# A Minibinder for a Bacterial CsbD-like Protein

Our target was a bacterial CsbD-like domain-containing protein.

Target sequence: MNWDIIEGKWKEYKGKAQTQWGKLTDDDLDQVEGNRTELAGKIQARYGKSRDEAEKEIDNWLDKH

Starting binder sequence: PPTLDELVAELFRLIAEKPPSLRAIERTLDRIAEADPEQAERVDVIGLIAARESGPDDATMRAILDLFRRFRARAARLREERANQ

The two are predicted to dock like this:
């Protein structure tokens, strides 16, 4: 499996996630590697939110009006 | 058969088209889920970010979001089925 495309896209986009969730560290975002479940877990840990709340924040971030 | 990387590259190419082909995106997402359902959550996030950056109108973005919701559900079902084998 060639991870370069998925990894490259996440490296390109992780700064947007950090802008949305300023408490996430560079290391947190590197560990996430674009995985929705991992991102939700980091939001829970850093912000003290439930899984449902973290998932809703991710949905809101990925949705637009 | 195409690799996950080839399918993901195709997905990003399709998302960037103006206008995007929703049918082609759907077919490519289905193939990604079949090829590697474990990676769907990463493809979901990076694909949706790419879609937002492409700047489609609201109706098109809603359709893309729905395609990705179905993609996640399909991948989850496939992960469950394969874990029971």
């Amino acid at each position: 499996m060639n991870w370069d495309i998925i990894e490259g896209k996440w490296k390109e986009y992780k700064g947007k996630a950090q802008t949305q969730w300023g408490k996430l560290t560079d290391d947190d975002l590197d560990q996430v590697e674009g995985n929705r479940t991992e991102l939700a877990g980091k939001i829970q840990a850093r912000y003290g939110k439930s899984r449902d709340e973290a998932e809703k924040e991710i949905d809101n971030w990925l949705d637009k009006h | 058969p195409p690799t996950l990387d080839e399918l993901v590259a195709e997905l990003f190419r399709l998302i960037a088209e103006k206008p995007p082909s929703l049918r082609a995106i759907e077919r490519t997402l289905d193939r990604i889920a079949e090829a590697d359902p474990e990676q769907a959550e990463r493809v979901d996030v990076i694909g949706l970010i790419a879609a937002r950056e492409s700047g489609p109108d609201d109706a098109t973005m809603r359709a893309i979001l729905d395609l990705f919701r179905r993609f996640r559900a399909r991948a989850a079902r496939l992960r469950e089925e394969r874990a029971n084998q």

Every structure and binding effect described here was predicted by a model, and none is an experimental finding.

## The binder's third helix

The first variant carried two binder mutations, D36->L in a loop and V45->Y in helix 3. With both in place, predicted binding fell sharply. D36 had only grazed the target's M1, while V45 had rested against its R36. The model could not place this variant reliably, so there were no new contacts to inspect. Burying a tyrosine hydroxyl without a partner may have been costly, though the loop change could also have mattered.

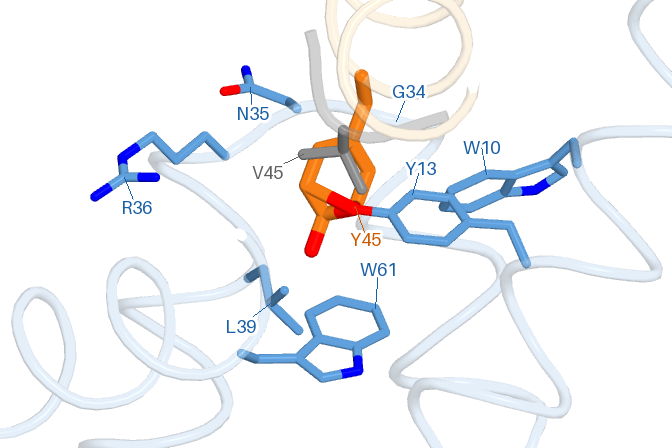
V45->Y near the target's W10, R36 and L39, with the old side chain gray, the new one orange and target residues blue. Only one of the repeated predictions is pictured each time, with dashes for its possible hydrogen bonds; the text counts only contacts that most of the models share.

Next we checked I46->V and A50->G, both in helix 3, in silico, and they looked like a wash. I46 had touched the target's I6, K9 and W10; the shorter valine traded I6 for Y13. Glycine, like alanine, just brushed that tyrosine, and the binder's I49 gained the target's K16. Contacts seemed to shift without net benefit, and the starting design stayed.

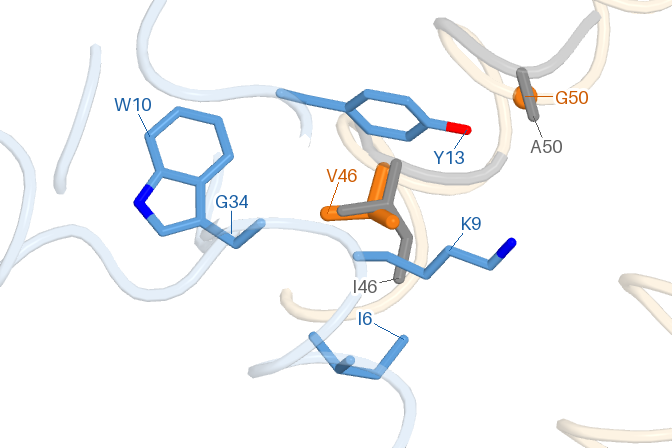
I46->V and A50->G, with the target's I6, K9, W10 and Y13.

The A50->I, E53->R form of the binder was predicted to grip the target less tightly. Both helix 3 positions had faced the target's Y13, and E53 had made a salt bridge to its K16, despite the like charge of the target's E12 nearby. No dependable complex emerged. Arginine might have repelled the lysine, or isoleucine might have crowded the tyrosine.

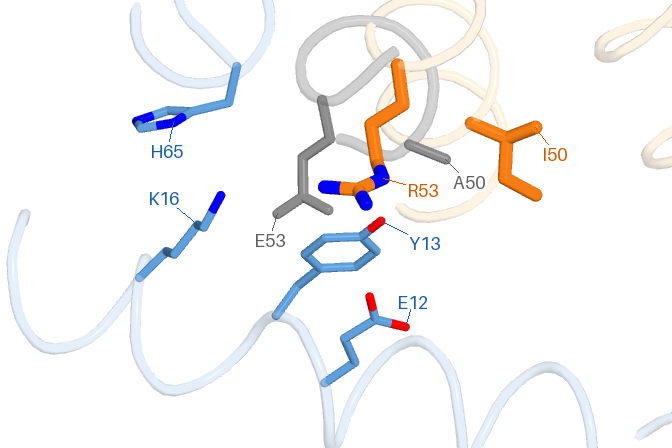
E53->R and A50->I, with the target's E12, Y13 and K16.

Grafting E41->S and D44->F onto helix 3 of the best design so far greatly loosened its modelled grip. E41 had lain against the target's N35 and R36, hydrogen bonding to the R36 backbone and to T37. D44 had formed a salt bridge with that same arginine. The variant's placement was uncertain, but serine has less reach than glutamate and phenylalanine has no charge, so either could have disturbed this polar patch.

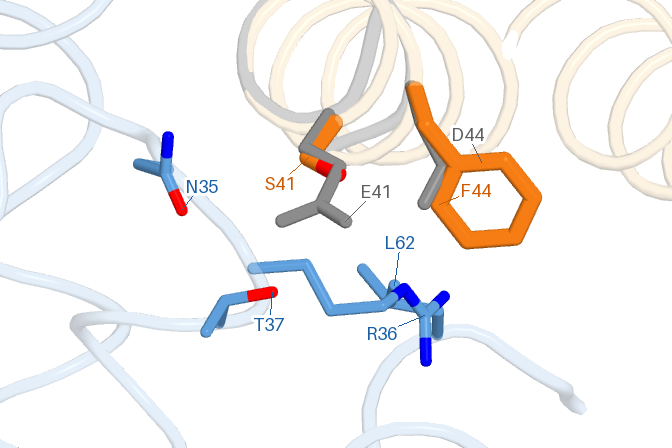
E41->S and D44->F overlaid on the earlier pose, beside the target's N35, R36 and T37.

## The flanking helices and the hydrophobic center

Once V8->E in helix 1 and R72->P in helix 4 were made, the predicted interaction was badly undermined, with no convincing bound arrangement. V8 had nestled against the target's I5 and I6, poor company for a charge. R72 had touched the target's R36, and although proline removed a like-charge pairing there, it tends to break helices. Either mutation could explain the loss.

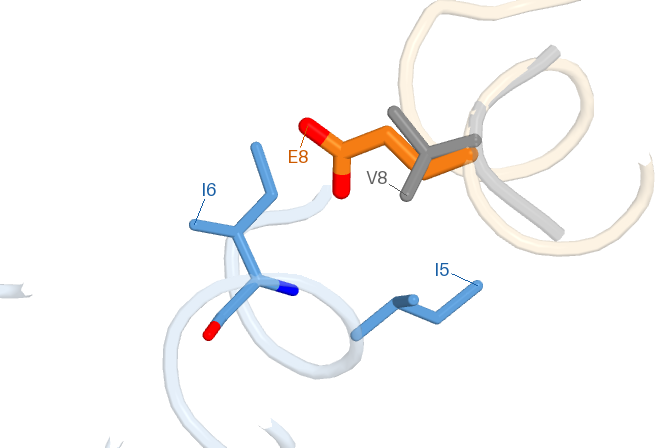
V8->E overlaid on the earlier pose, beside the target's I5 and I6.

As for D5->Y in helix 1 and L48->Y in helix 3, computed binding suffered. D5 had contacted the target's N2, and L48 its L62. The model did not settle on a new arrangement, so it is only a guess that a bulky ring fitted poorly at one of these sites.

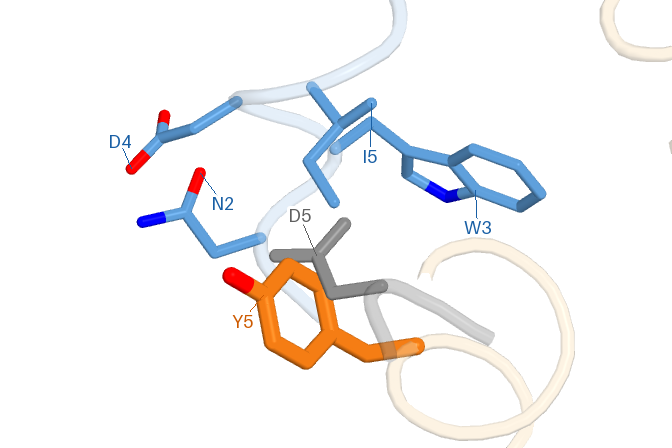
D5->Y, with the target's N2, W3, D4 and I5.

With F12->L in helix 1 and I49->R in helix 3 in place, predicted binding dropped steeply. F12 had leaned on the target's K9, and I49 had sat among its Y13, W61 and L62. No trustworthy structure resulted. A charge in that hydrophobic cluster was the likelier culprit, although this variant did not separate the two mutations.

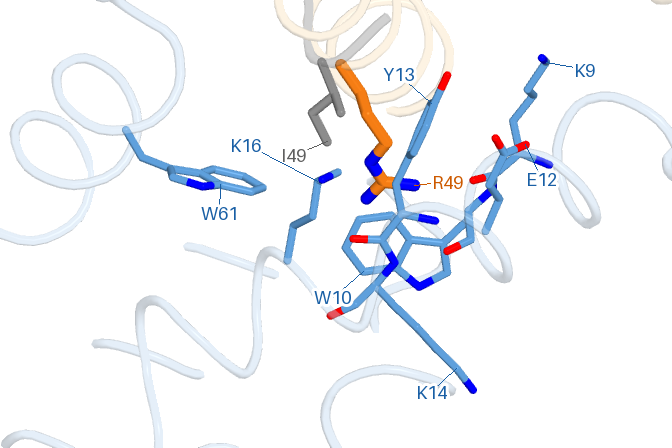
I49->R overlaid on the earlier pose, near the target's W10, Y13, K16 and W61.

Checked in silico, P56->V in a loop and A75->S in helix 4 looked like a draw. Neither position held a lasting target contact before or after. Elsewhere, the binder's L4 and V43 reached the target's W3, F12 moved from the target's K9 to I6, and R42 lost its contact with the target's G34 and its hydrogen bond to E33. These shifts may have cancelled out, and the starting design remained the best so far.

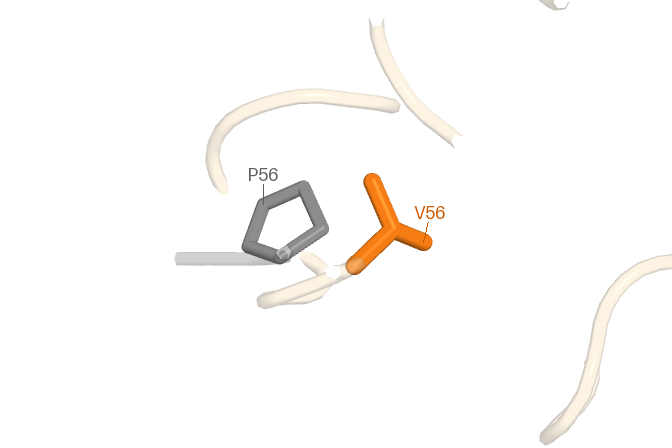
P56->V, with no target residue close enough to be drawn.

The V45->F, L65->R form of the binder was predicted to grip the target far more tightly. Where valine had met only the target's R36, phenylalanine extended from helix 3 into a pocket lined by the target's W10, G34, N35, R36, L39, W61 and L62. In helix 4, R65 merely skimmed the target's D63, against which leucine had packed.

The binder's R52 also gained the target's W61, while E41 lost its backbone hydrogen bond and D44 its salt bridge to the target's R36. Filling the pocket with a nonpolar ring probably outweighed those losses, though the mutations were not tested separately. The contrast with the earlier tyrosine hinted that the pocket disliked a hydroxyl. Both mutations were carried forward in the new best design so far.

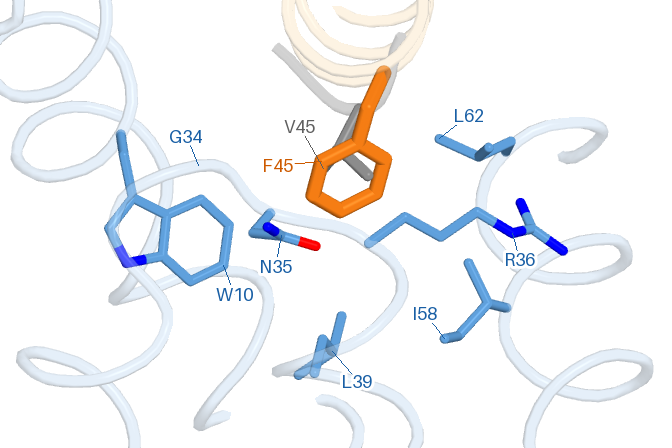
V45->F among the target's W10, R36, L39, I58 and L62.

## The pocket and its rim

Grafting F12->Q in helix 1 and R52->V in helix 3 onto that design severely weakened its computed grip. F12 had been covering the target's I5, I6 and K9. R52 had lain along the target's W61 and H65, hydrogen bonding to the W61 backbone. The new contacts could not be established, but valine's side chain cannot make that bond, and glutamine offers less nonpolar surface than phenylalanine.

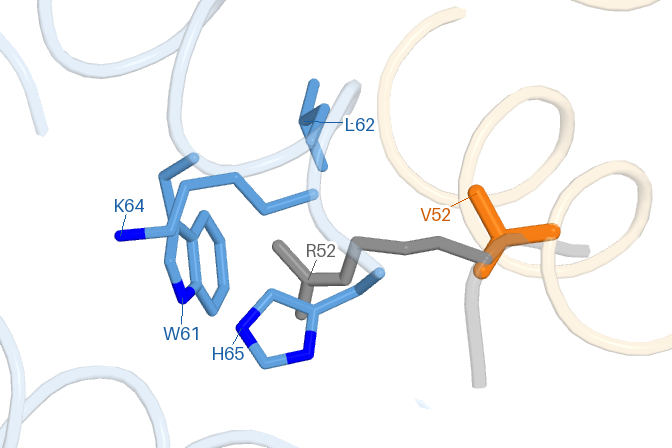
R52->V, with the target's W61, L62, K64 and H65.

Once the loop mutation D36->L and the helix 3 mutation F45->E were made, the modelled interaction was deeply undermined, leaving no reliable complex. D36 had made no regular target contact in this design, whereas F45 had filled the pocket. Suspicion therefore fell on the glutamate, which would have had to shed its water to sit among the target's W10, L39 and L62.

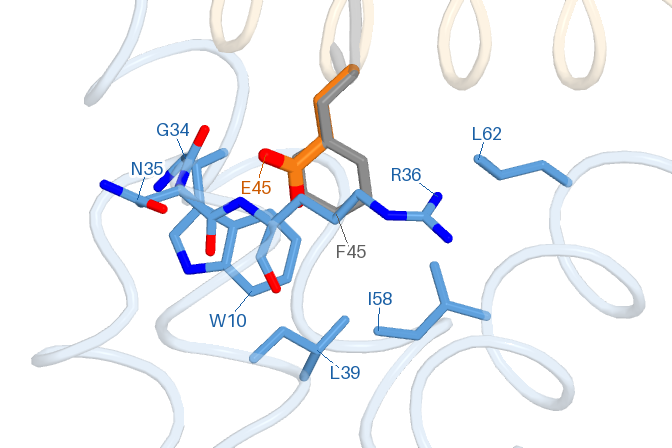
F45->E overlaid on the earlier pose, among the target's W10, R36, L39 and L62.

When it came to R42->Q and F45->Q, both in helix 3, predicted binding suffered heavily. R42 had touched the target's I6 and hydrogen bonded to the backbone of its E33. The model found no firm placement. Glutamine may have been too short to stand in for the arginine, too polar to replace the ring in the pocket, or both.

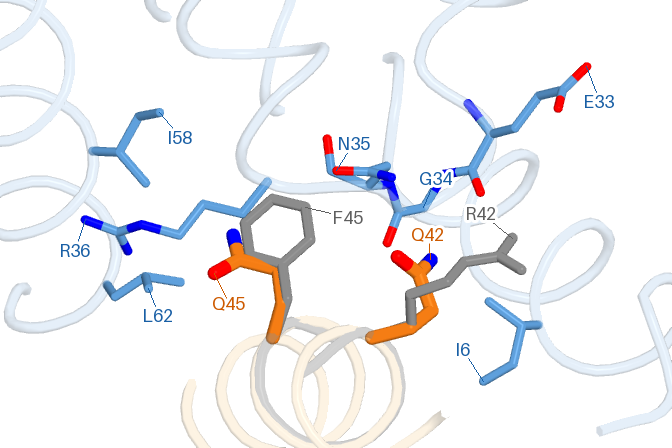
F45->Q and R42->Q overlaid on the earlier pose, near the target's I6, E33, R36 and L62.

## The target's amino terminus

With L4->I in helix 1 and V43->I in helix 3 in place, predicted binding stayed level. Binder position 4 went from brushing the target's M1 to brushing N2, and position 43 remained at the fringe of the target's I6. The binder's D5 and L48 picked up the target's M1 and L62, respectively. These conservative swaps at the edge apparently mattered little, and neither was kept.

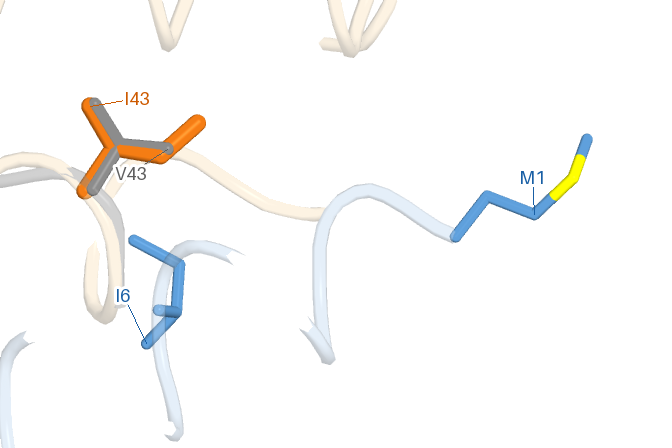
V43->I, with the target's M1 and I6.

We checked L4->H and V8->S, both in helix 1, in silico, and they looked like another wash. Histidine settled against the target's M1 and W3, where leucine had hardly reached M1, and serine kept valine's contact with the target's I5. The binder's D5 gained hydrogen bonds to the target backbone at D4 and I5, and the binder's A9 also met I5. This edge seemed to tolerate neutral polar groups without rewarding them, and the mutations were left behind.

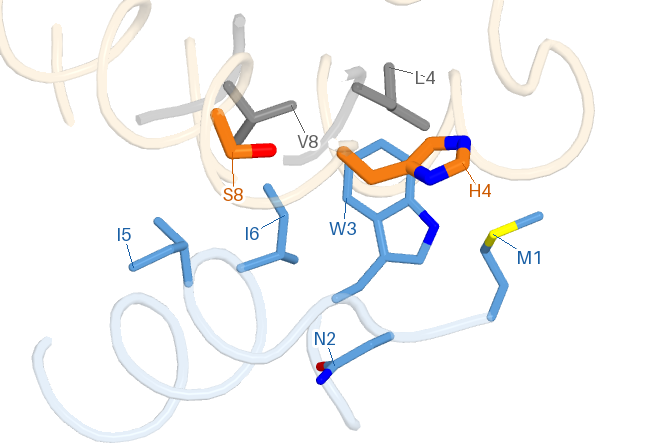
V8->S and L4->H, with the target's M1, W3, I5 and I6.

## The face around the target's Y13 and W61

The F45->Q, E53->K form of the binder was predicted to hold the target far less tightly, and it could not be positioned with confidence. Helix 3 gave up both its pocket-filling ring and the glutamate paired with the target's K16. A polar amide in the pocket and a lysine facing another lysine were each plausible penalties.

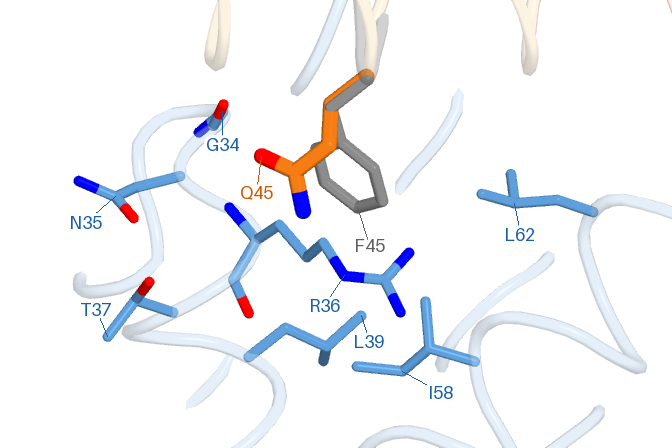
F45->Q overlaid on the earlier pose, near the target's R36, L39, I58 and L62.

Grafting Q39->W and I49->T onto helix 3 of the best design so far loosened its predicted grip drastically. Q39 had had no consistent target partner, while I49 had fitted against the target's Y13, W61 and L62. The bound arrangement was unresolved. As with the earlier arginine, I would suspect polarity at position 49, without ruling out the bulky tryptophan.

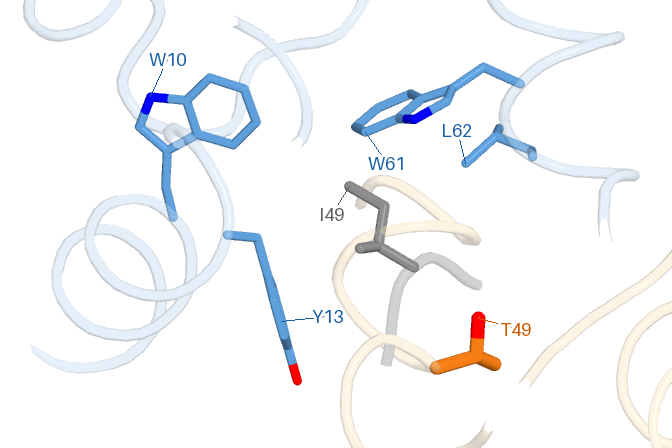
I49->T overlaid on the earlier pose, among the target's W10, Y13, W61 and L62.

Once A50->L and R52->D were made in helix 3, the computed interaction was greatly weakened. Leucine only grazed the target's Y13, where alanine had packed. Aspartate touched the target's H65 and hydrogen bonded to its backbone, but lost arginine's hold on the target's W61. The binder's E53 gained a hydrogen bond to the target's Y13 and stopped packing against K16. Losing the long arginine may have been decisive, or leucine may have been too large to sit well.

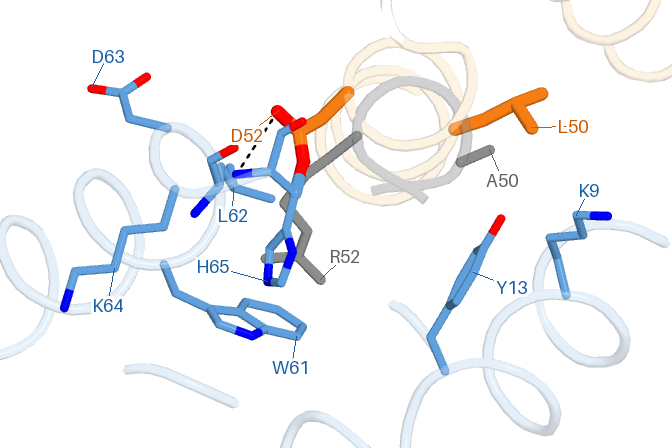
R52->D and A50->L, with the target's Y13, W61, K64 and H65.

## The pocket and the binder's fourth helix

On the matter of F45->L in helix 3 and A76->R in helix 4, predicted binding suffered. Position 76 made no sustained target contact either way. Leucine still reached the target's W10, G34, R36 and L62, but no longer N35, L39 or W61. The binder's V8, A50 and R52 also lost packing, although its L4 and Q39 gained the target's W3 and its E41 regained the backbone hydrogen bond. Leucine seemed to have suitable chemistry but too little bulk for the pocket.

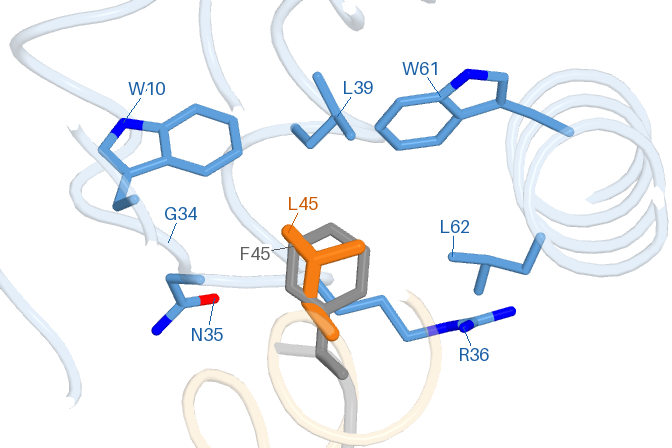
F45->L among the target's W10, R36, L39, W61 and L62.

With F12->L in helix 1 and M61->Y in helix 4 in place, predicted binding rose. Methionine had made no stable target contact, whereas tyrosine hydrogen bonded to the backbone of the target's L62 and rested against its H65. L12 kept the target's K9 but let go of I5 and I6. The binder's D5 and L48 gained the target's D4 and L62, respectively, and I49 exchanged the target's L62 for W10. The tyrosine's new foothold was the more plausible source of the gain, though it was never tested alone. Both mutations were kept.

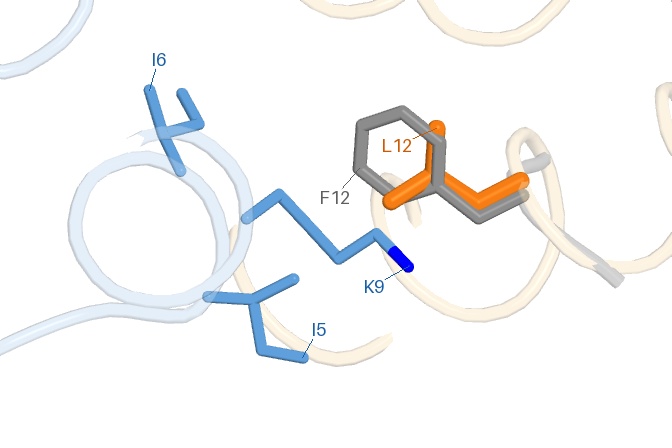
F12->L, with the target's I5, I6 and K9.

## The whole interface

The best design overall combined V45->F, L65->R, F12->L and M61->Y. It was predicted to bind far better than the starting design, with a confidently modelled interface.

Final binder sequence: PPTLDELVAELLRLIAEKPPSLRAIERTLDRIAEADPEQAERVDFIGLIAARESGPDDATYRAIRDLFRRFRARAARLREERANQ

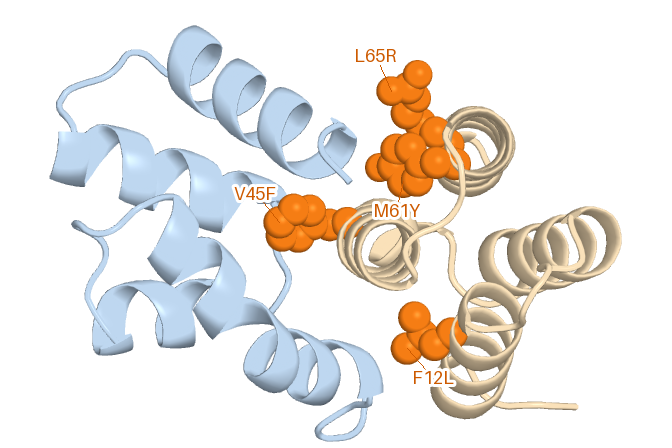
The final complex, with the target pale blue, the binder pale orange and side chains that differ from the start as orange spheres.

So what did this target want from a binder? Mutations always came in pairs, so the lessons for single positions are inferences. Above all, the predictions favored a large nonpolar ring at binder position 45, in the pocket around the target's W10, L39, W61 and L62. Leucine there accompanied a clear loss, and tyrosine, glutamine and glutamate accompanied large ones. Beside it, they favored hydrophobic isoleucine at 49, isoleucine or valine at 46, and a small residue at 50 against the target's Y13.

Around that core, the favored design used long side chains capable of polar bonds. The binder's R42 reached the target's D4 and E33 backbone, while its R52 and Y61 held backbone groups near the target's carboxyl terminus. Its E53 and R65 formed salt bridges with the target's K16 and D63, respectively. Helix 1 was more forgiving, accepting histidine at 4, serine at 8 and leucine at 12.

The predictions argued against polar or charged side chains at binder positions 45 and 49, bulk at 50, a short side chain at 52, and a positive charge at 53.